A phenylalanine on a β-strand stands out on this face of the target, a bacterial 8-oxo-dGTP diphosphatase. The binder is a 64-residue minibinder with two helices. All structures and binding outcomes here are computed predictions, and none comes from an assay.

Target: MKIGVLVYVKKDDKYLMIKRNKKNNDFHEGYWVAPGGKREKNETIRTAAERELKEETGLSSNTLKFLGFLNFPDLGNSPFNDEWLGFVFLCKNYHGTLIEESPEGLLKWIKKEKMMKLKMWEGDYFFTGLILEEKKFDIQLTYDGNRLVDKKIKLID

Starting binder: SLEEEKEEQRREIQELVRTVIDEEAEEGGNPLILMMLFFSIMSPVDEVLDRRLKELLAEEEANQ

The two are predicted to dock like this:
Amino acid sequence: MKIGVLVYVKKDDKYLMIKRNKKNNDFHEGYWVAPGGKREKNETIRTAAERELKEETGLSSNTLKFLGFLNFPDLGNSPFNDEWLGFVFLCKNYHGTLIEESPEGLLKWIKKEKMMKLKMWEGDYFFTGLILEEKKFDIQLTYDGNRLVDKKIKLID
Amino acid sequence: SLEEEKEEQRREIQELVRTVIDEEAEEGGNPLILMMLFFSIMSPVDEVLDRRLKELLAEEEANQ
């Protein structure tokens, strides 16, 4: 099982997103995702989220708001090459200068009303909508190849 | 052993989940909801780890 983090950076009515296009063997190739990545050994979840935010965007924050969990089981044909447990954060306050281009792909500020028009994984639309409403969640998404075949959505609060 | 490795990974994941939940409680989250959330997250984690252990034991037999 792999442990990952996602950080949604909000500025006014916009969210910072990455169109993935720069890594070899990136299962996110051609999709829009939030800044994030895999937790490294001996990191707390919060430390991992802060590190991934800095590495991918140049931005720093120590006030990340936890929004929820994402569980991605692998029943034999996961596109993510393992079972994943993800921790999702919202960032409203940050410092530093946004880098021109992420190591992971194209960085863009996306207007709230355009977020659901992005090309994302089919399951991502379920938690993206909740993030735009700043709701907390526990979500399980099961894929068979690129097709979402099951979803379990629970709100927290 | 493979069983010991599974249990070590489970403990690590449990601590990561507990730390986040403890932070939510410190920020005024409802402790009963957070306790239910902890168990709700850890149950699927345990199922995944158990399934993975069975797969690795089968692979170990095939590599003799």

That phenylalanine is the target's Phe66, part of a hydrophobic patch bordered by charged residues. Each candidate modifies the running best, initially the starting binder, and is compared with it. Swapped residues always belong to the binder, and the partners they touch to the target.

## Candidate 1

Problem. Met35 and Met36, on helix 2, make no steady target contact. What do M35E and M36A do?

Solution. Predicted affinity increases, and this becomes the running best. Neither new residue holds a target contact, so the interface does not explain the gain.

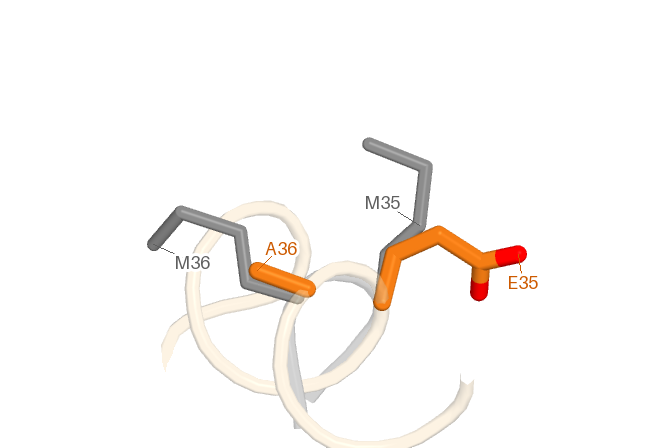
M35E and M36A, with old side chains gray and new ones orange; no target residue (blue in the close-ups) is near enough to draw. Only one of the repeated predictions is pictured each time, with dashes for its possible hydrogen bonds; some don't hold up in repeat predictions, and the text doesn't count them.

## Candidate 2

Problem. Glu23 and Glu24 on helix 1 form salt bridges with Arg46 and Lys136 respectively, and Glu24 touches Phe66. Leu37 on helix 2 meets Phe69, Asp138 and Ile156. How do E23H, E24Y and L37Y fare?

Solution. Predicted affinity decreases sharply, and no reliable pose emerges. Lost charge pairing or crowding by tyrosine could be responsible.

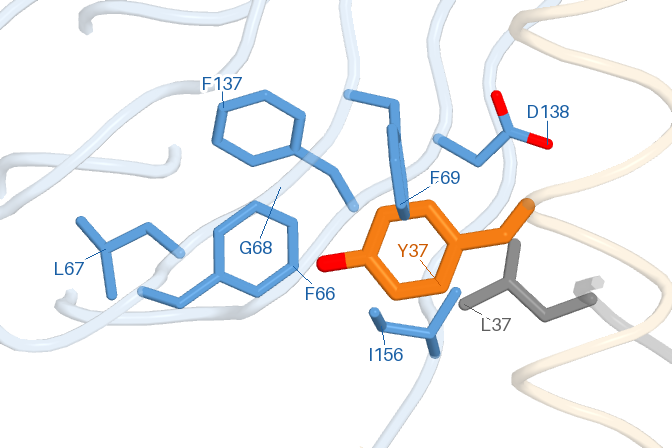
L37Y, overlaid on the earlier pose, near target Phe66, Phe69 and Ile156.

## Candidate 3

Problem. Leu16 on helix 1 lies against Ile3, Arg39 and Ile45. What follows from L16M, with E23K and L37D?

Solution. A much weaker binder is expected, with its placement uncertain. Lysine may repel the target's Arg46, and aspartate probably suits Leu37's largely nonpolar surroundings poorly.

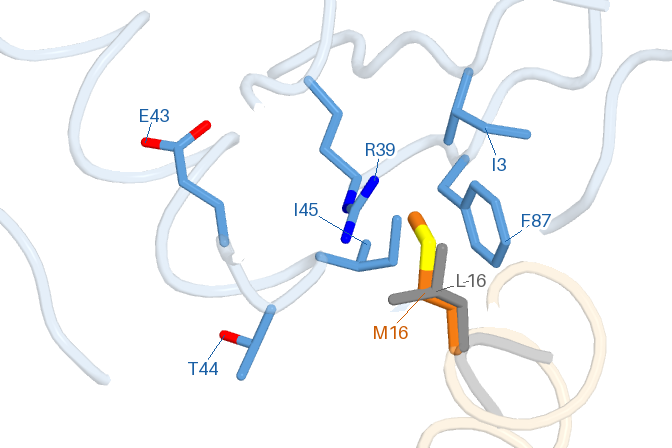
L16M, overlaid on the earlier pose, near target Ile3, Arg39 and Ile45.

## Candidate 4

Problem. Ile41, a turn beyond Leu37, rests on Phe69 and Leu85. Do L37M and I41T help or hurt?

Solution. They are expected to hurt badly, and no dependable pose is found. Smaller, polar threonine may cover the patch less well, though methionine could share the blame.

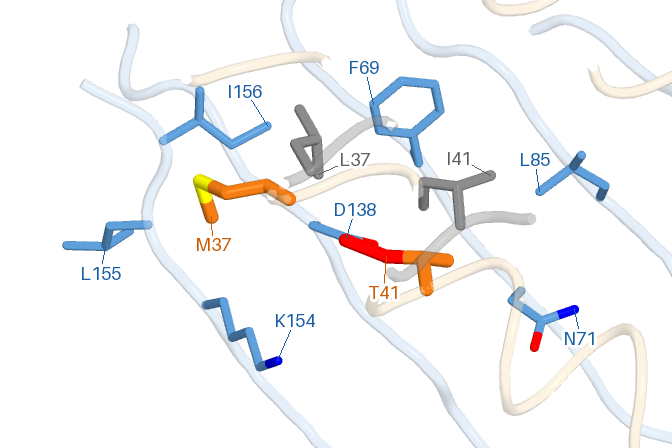
L37M and I41T near target Phe69, Leu85 and Ile156.

## Candidate 5

Problem. Glu12 on helix 1 pairs with Arg39, as Glu23 does with Arg46. What happens with E12D, E23G and I41L?

Solution. Predicted affinity falls steeply, leaving the pose unresolved. Glycine removes a salt bridge and may loosen the helix, while the other swaps could disturb the fit by changing reach and branching.

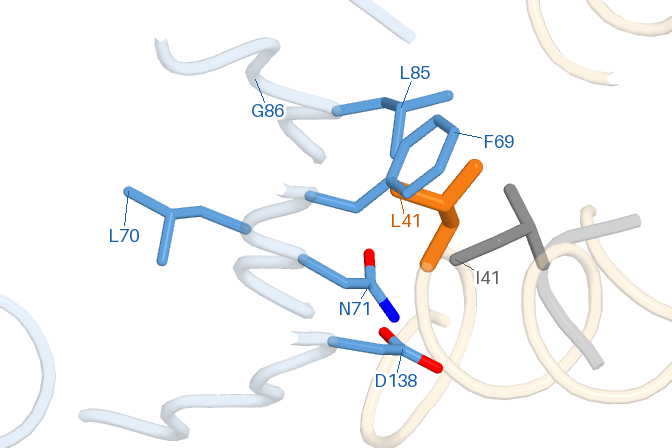
I41L, overlaid on the earlier pose, near target Phe69, Asn71 and Leu85.

## Candidate 6

Problem. Val48 on helix 2 touches Met1 and Glu83. What does V48Y do?

Solution. This is expected to be a stronger binder and becomes the running best. Tyrosine keeps those partners and hydrogen-bonds to Met1's backbone, so its reach probably helps. Elsewhere, binder Pro44 meets Asn71, while binder Val17 leaves Phe69 and Ser40 loses its bond to Lys154.

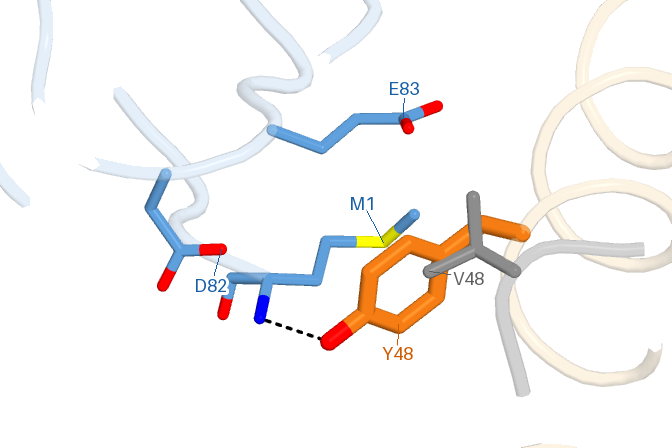
V48Y near target Met1, Asp82 and Glu83.

## Candidate 7

Problem. Tyr48 now lies against Met1 and Glu83, and Glu23 still pairs with Arg46. What about E23I and Y48Q?

Solution. Predicted affinity drops greatly, without a credible pose. Isoleucine cannot form the salt bridge and glutamine offers less nonpolar surface; either might account for it.

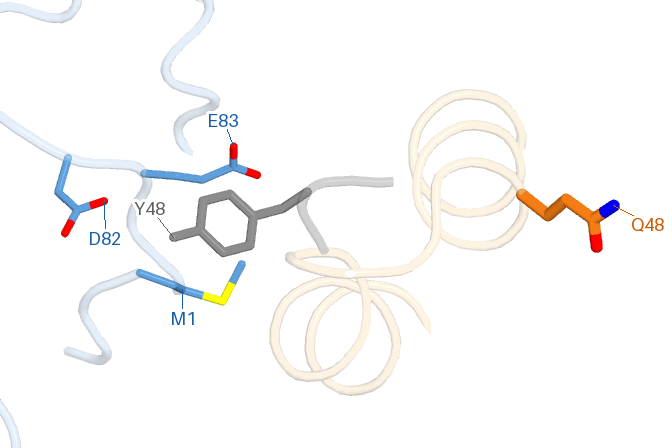
Y48Q, overlaid on the earlier pose, near target Met1 and Glu83.

## Candidate 8

Problem. Leu16 touches Arg39 and Ile45, while nearby Thr19 has no steady partner. How do L16G, T19Y and Y48D perform?

Solution. The swaps are expected to hurt severely, and the binder cannot be placed reliably. Glycine plausibly leaves a gap, and aspartate may be repelled by the target's Glu83.

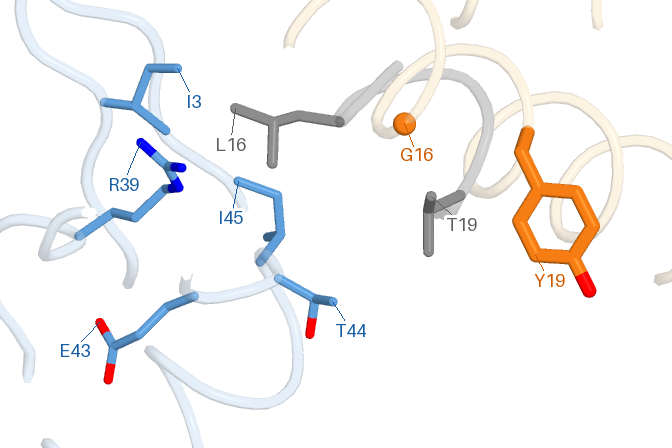
L16G and T19Y, overlaid on the earlier pose, near target Arg39 and Ile45.

## Candidate 9

Problem. Val20 on helix 1 sits against Ile45, Phe66 and Phe87, and Pro44 on helix 2 against Asn71. What comes of V20L, P44S and Y48L?

Solution. Predicted affinity increases greatly, making this the running best. Leu20 also reaches Phe89, Ser44 hydrogen-bonds to Asp138, and Leu48 touches Met1, Asn71 and Pro73. Binder Ile13, Val17 and Ile21 gain hydrophobic partners, although Glu24 loses Lys136. Removing proline may let helix 2 settle better, but no swap is tested alone.

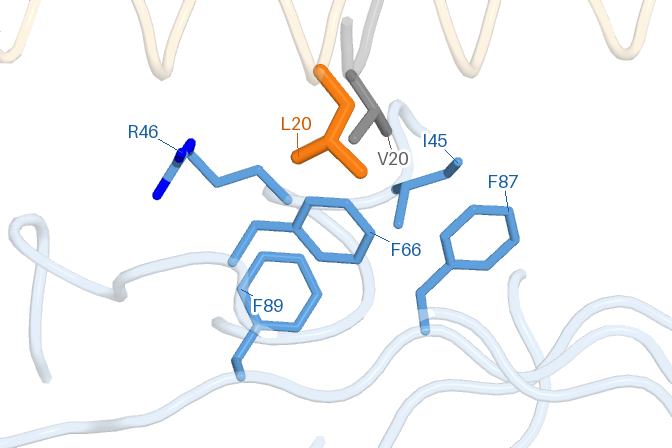
V20L near target Ile45, Phe66, Phe87 and Phe89.

## Candidate 10

Problem. Glu24 now pairs with Arg46, touches Lys65 and Phe66, and hydrogen-bonds to Phe66's backbone. Arg52 on helix 2 grazes Glu83. What do L16Y, E24R and R52K do?

Solution. A far weaker binder is predicted, with no trustworthy pose. Arginine likely meets repulsion from the target's Arg46 and Lys65, and tyrosine may overfill Leu16's place.

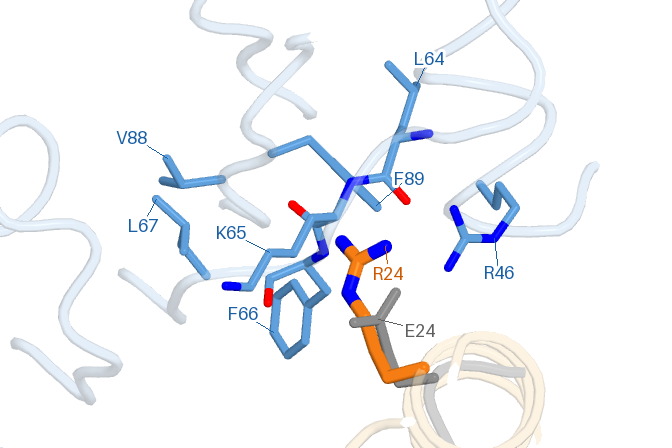
E24R, overlaid on the earlier pose, near target Arg46, Lys65 and Phe66.

## Candidate 11

Problem. Leu16 contacts Arg39 and Ile45, and Leu37 now contacts Phe66 and Ile156. What is the effect of L16K and L37E?

Solution. Predicted affinity decreases heavily. The binder adopts another pose, with Lys16 against Asn71 and Glu37 paired with Arg39. The original hydrophobic patch probably accommodates these charges poorly.

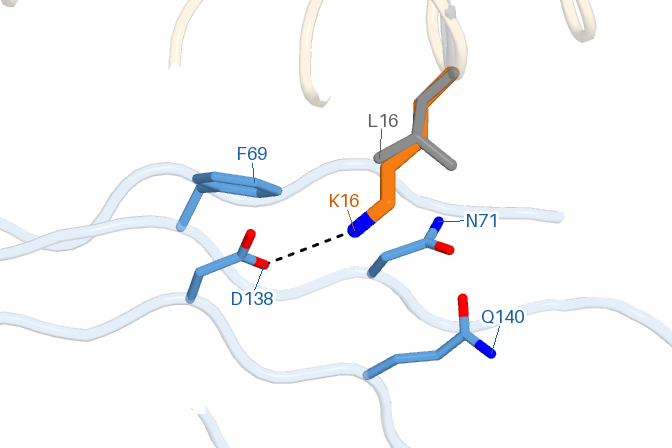
L16K, with the old binder overlaid on the new pose, near target Phe69 and Asn71.

## Candidate 12

Problem. Arg51 on helix 2 touches Leu75 and forms a salt bridge with Glu83. Does R51F matter?

Solution. Predicted affinity holds about level, and the swap is not kept. Phenylalanine retains Leu75, while binder Arg52 takes over the bridge to Glu83, perhaps compensating.

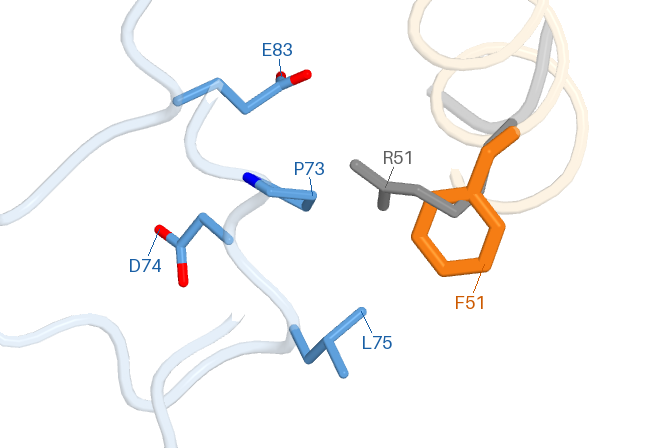
R51F near target Pro73, Leu75 and Glu83.

## Candidate 13

Problem. Leu20 nestles among Ile45, Phe66, Phe87 and Phe89. Ser40 on helix 2 hydrogen-bonds to Asp138 and Lys154. How do L20Y and S40H fare?

Solution. They are expected to hurt greatly. Tyr20 loses Ile45 and Phe87, His40 only brushes Asp138 and Ile156, and binder Ile21 and Glu24 lose contacts around Phe66. Both rings may be too bulky, despite new salt bridges elsewhere.

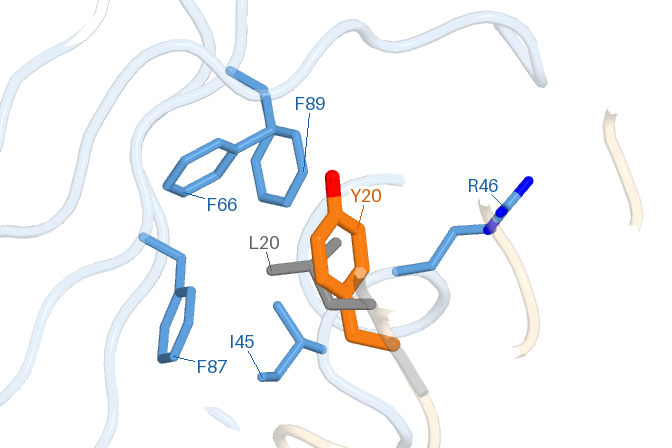
L20Y near target Ile45, Phe66, Phe87 and Phe89.

## Candidate 14

Problem. Gln9 on helix 1 grazes Met1, and Glu61 on helix 2 has no steady partner. What happens with Q9M, L20V and E61A?

Solution. Predicted affinity is essentially unchanged, so the running best stands. Met9 rests on Met1, Ala61 stays free, and Val20 loses Phe87 but keeps Ile45, Phe66 and Phe89. Valine seems adequate here.

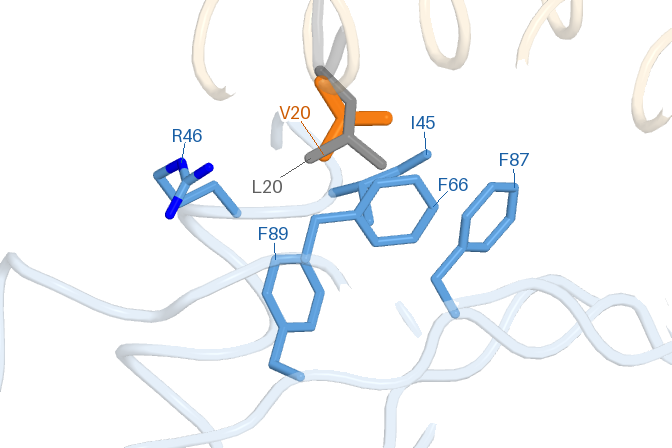
L20V near target Ile45, Phe66, Phe87 and Phe89.

## Candidate 15

Problem. Ala36 skims Ile156, Ser44 bonds to Asp138, and Glu24 pairs with Arg46. What follows from E24R, A36P and S44Q?

Solution. A much weaker binder is expected. In a changed pose, Arg24 meets Ile156 and Asp157, Pro36 has no steady partner, and Gln44 hardly reaches Asp138 and Lys154. Charge reversal and a proline-distorted helix are plausible causes.

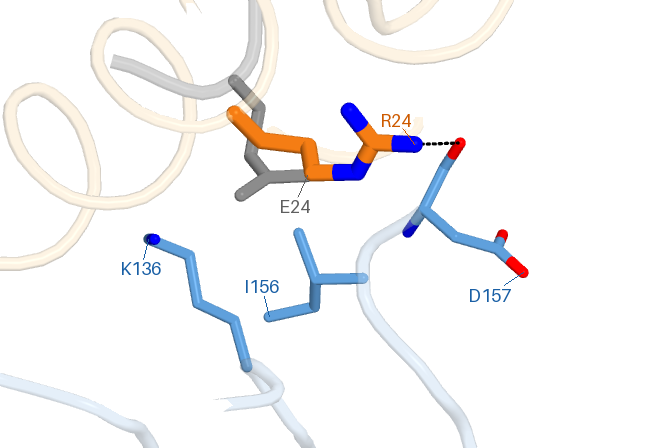
E24R, with the old binder overlaid on the new pose, near target Ile156 and Asp157.

## Candidate 16

Problem. Ser44 hydrogen-bonds to Asp138. What does S44F do alone?

Solution. Predicted affinity decreases. Phenylalanine touches Phe69, Asn71, Asp138, Gln140, Lys152 and Lys154, but the hydrogen bond disappears, and binder Ile21, Glu24 and Ile33 lose contacts. The ring probably suits this mostly polar spot poorly and nudges the binder aside.

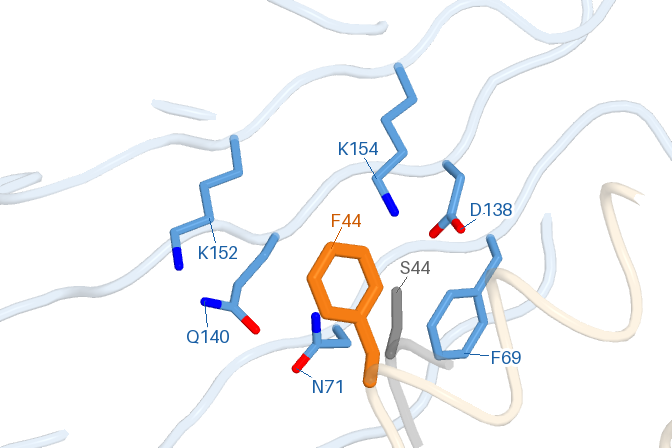
S44F near target Phe69, Asn71, Asp138 and Lys154.

## Candidate 17

Problem. Ile33 on helix 2 lies against Lys136 and Asp157, and Leu20 against the aromatic patch. What do L20V and I33E do?

Solution. Expected binding stays much the same, and neither swap is kept. Val20 again loses Phe87. Glu33 pairs with Lys136 but sits near negatively charged Asp157, effects that may cancel.

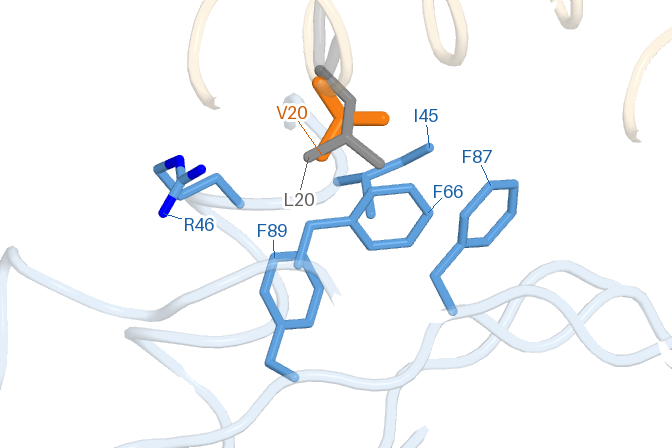
L20V near target Ile45, Phe66, Phe87 and Phe89.

## What the target wants

Candidate 9 is the overall best, carrying M35E, M36A, V20L, P44S and V48L. Its modelled interface is confident, and its predicted affinity is far above the starting binder's.

Final binder: SLEEEKEEQRREIQELVRTLIDEEAEEGGNPLILEALFFSIMSSVDELLDRRLKELLAEEEANQ

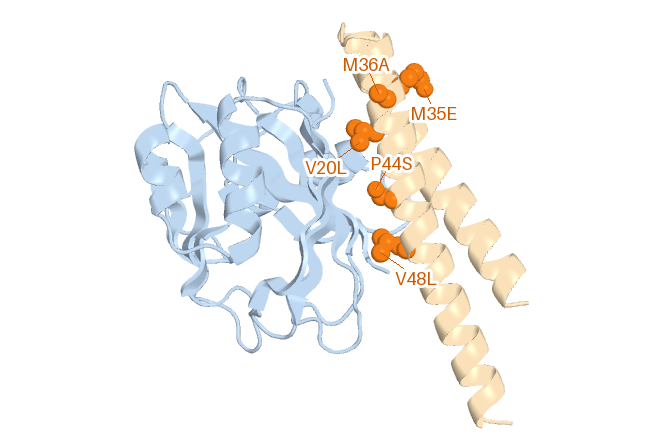
The final complex, with the target pale blue, the binder pale orange and side chains changed from the start as orange spheres.

The predictions favor aliphatic side chains at binder positions 13, 16, 17, 20, 21, 37 and 41, covering the target's Ile45, Phe66, Phe69, Leu85, Phe87 and Ile156. Leucine and valine both appear to serve at 20. Position 48 suits a sizeable hydrophobic residue against the target's Met1.

Around this core, they favor glutamates at binder positions 23 and 24, facing the target's Arg46, and small serines at 40 and 44, bonding to its Asp138. Binder positions 33 and 51 seem more tolerant.

They disfavor phenylalanine at 44. Because the other losses involve combined swaps, the remaining cautions are less certain: avoid charges at 16 and 37, aromatic bulk at 16, 20, 37 and 40, glycine or proline within the helices, and positive charge facing the target's Arg46.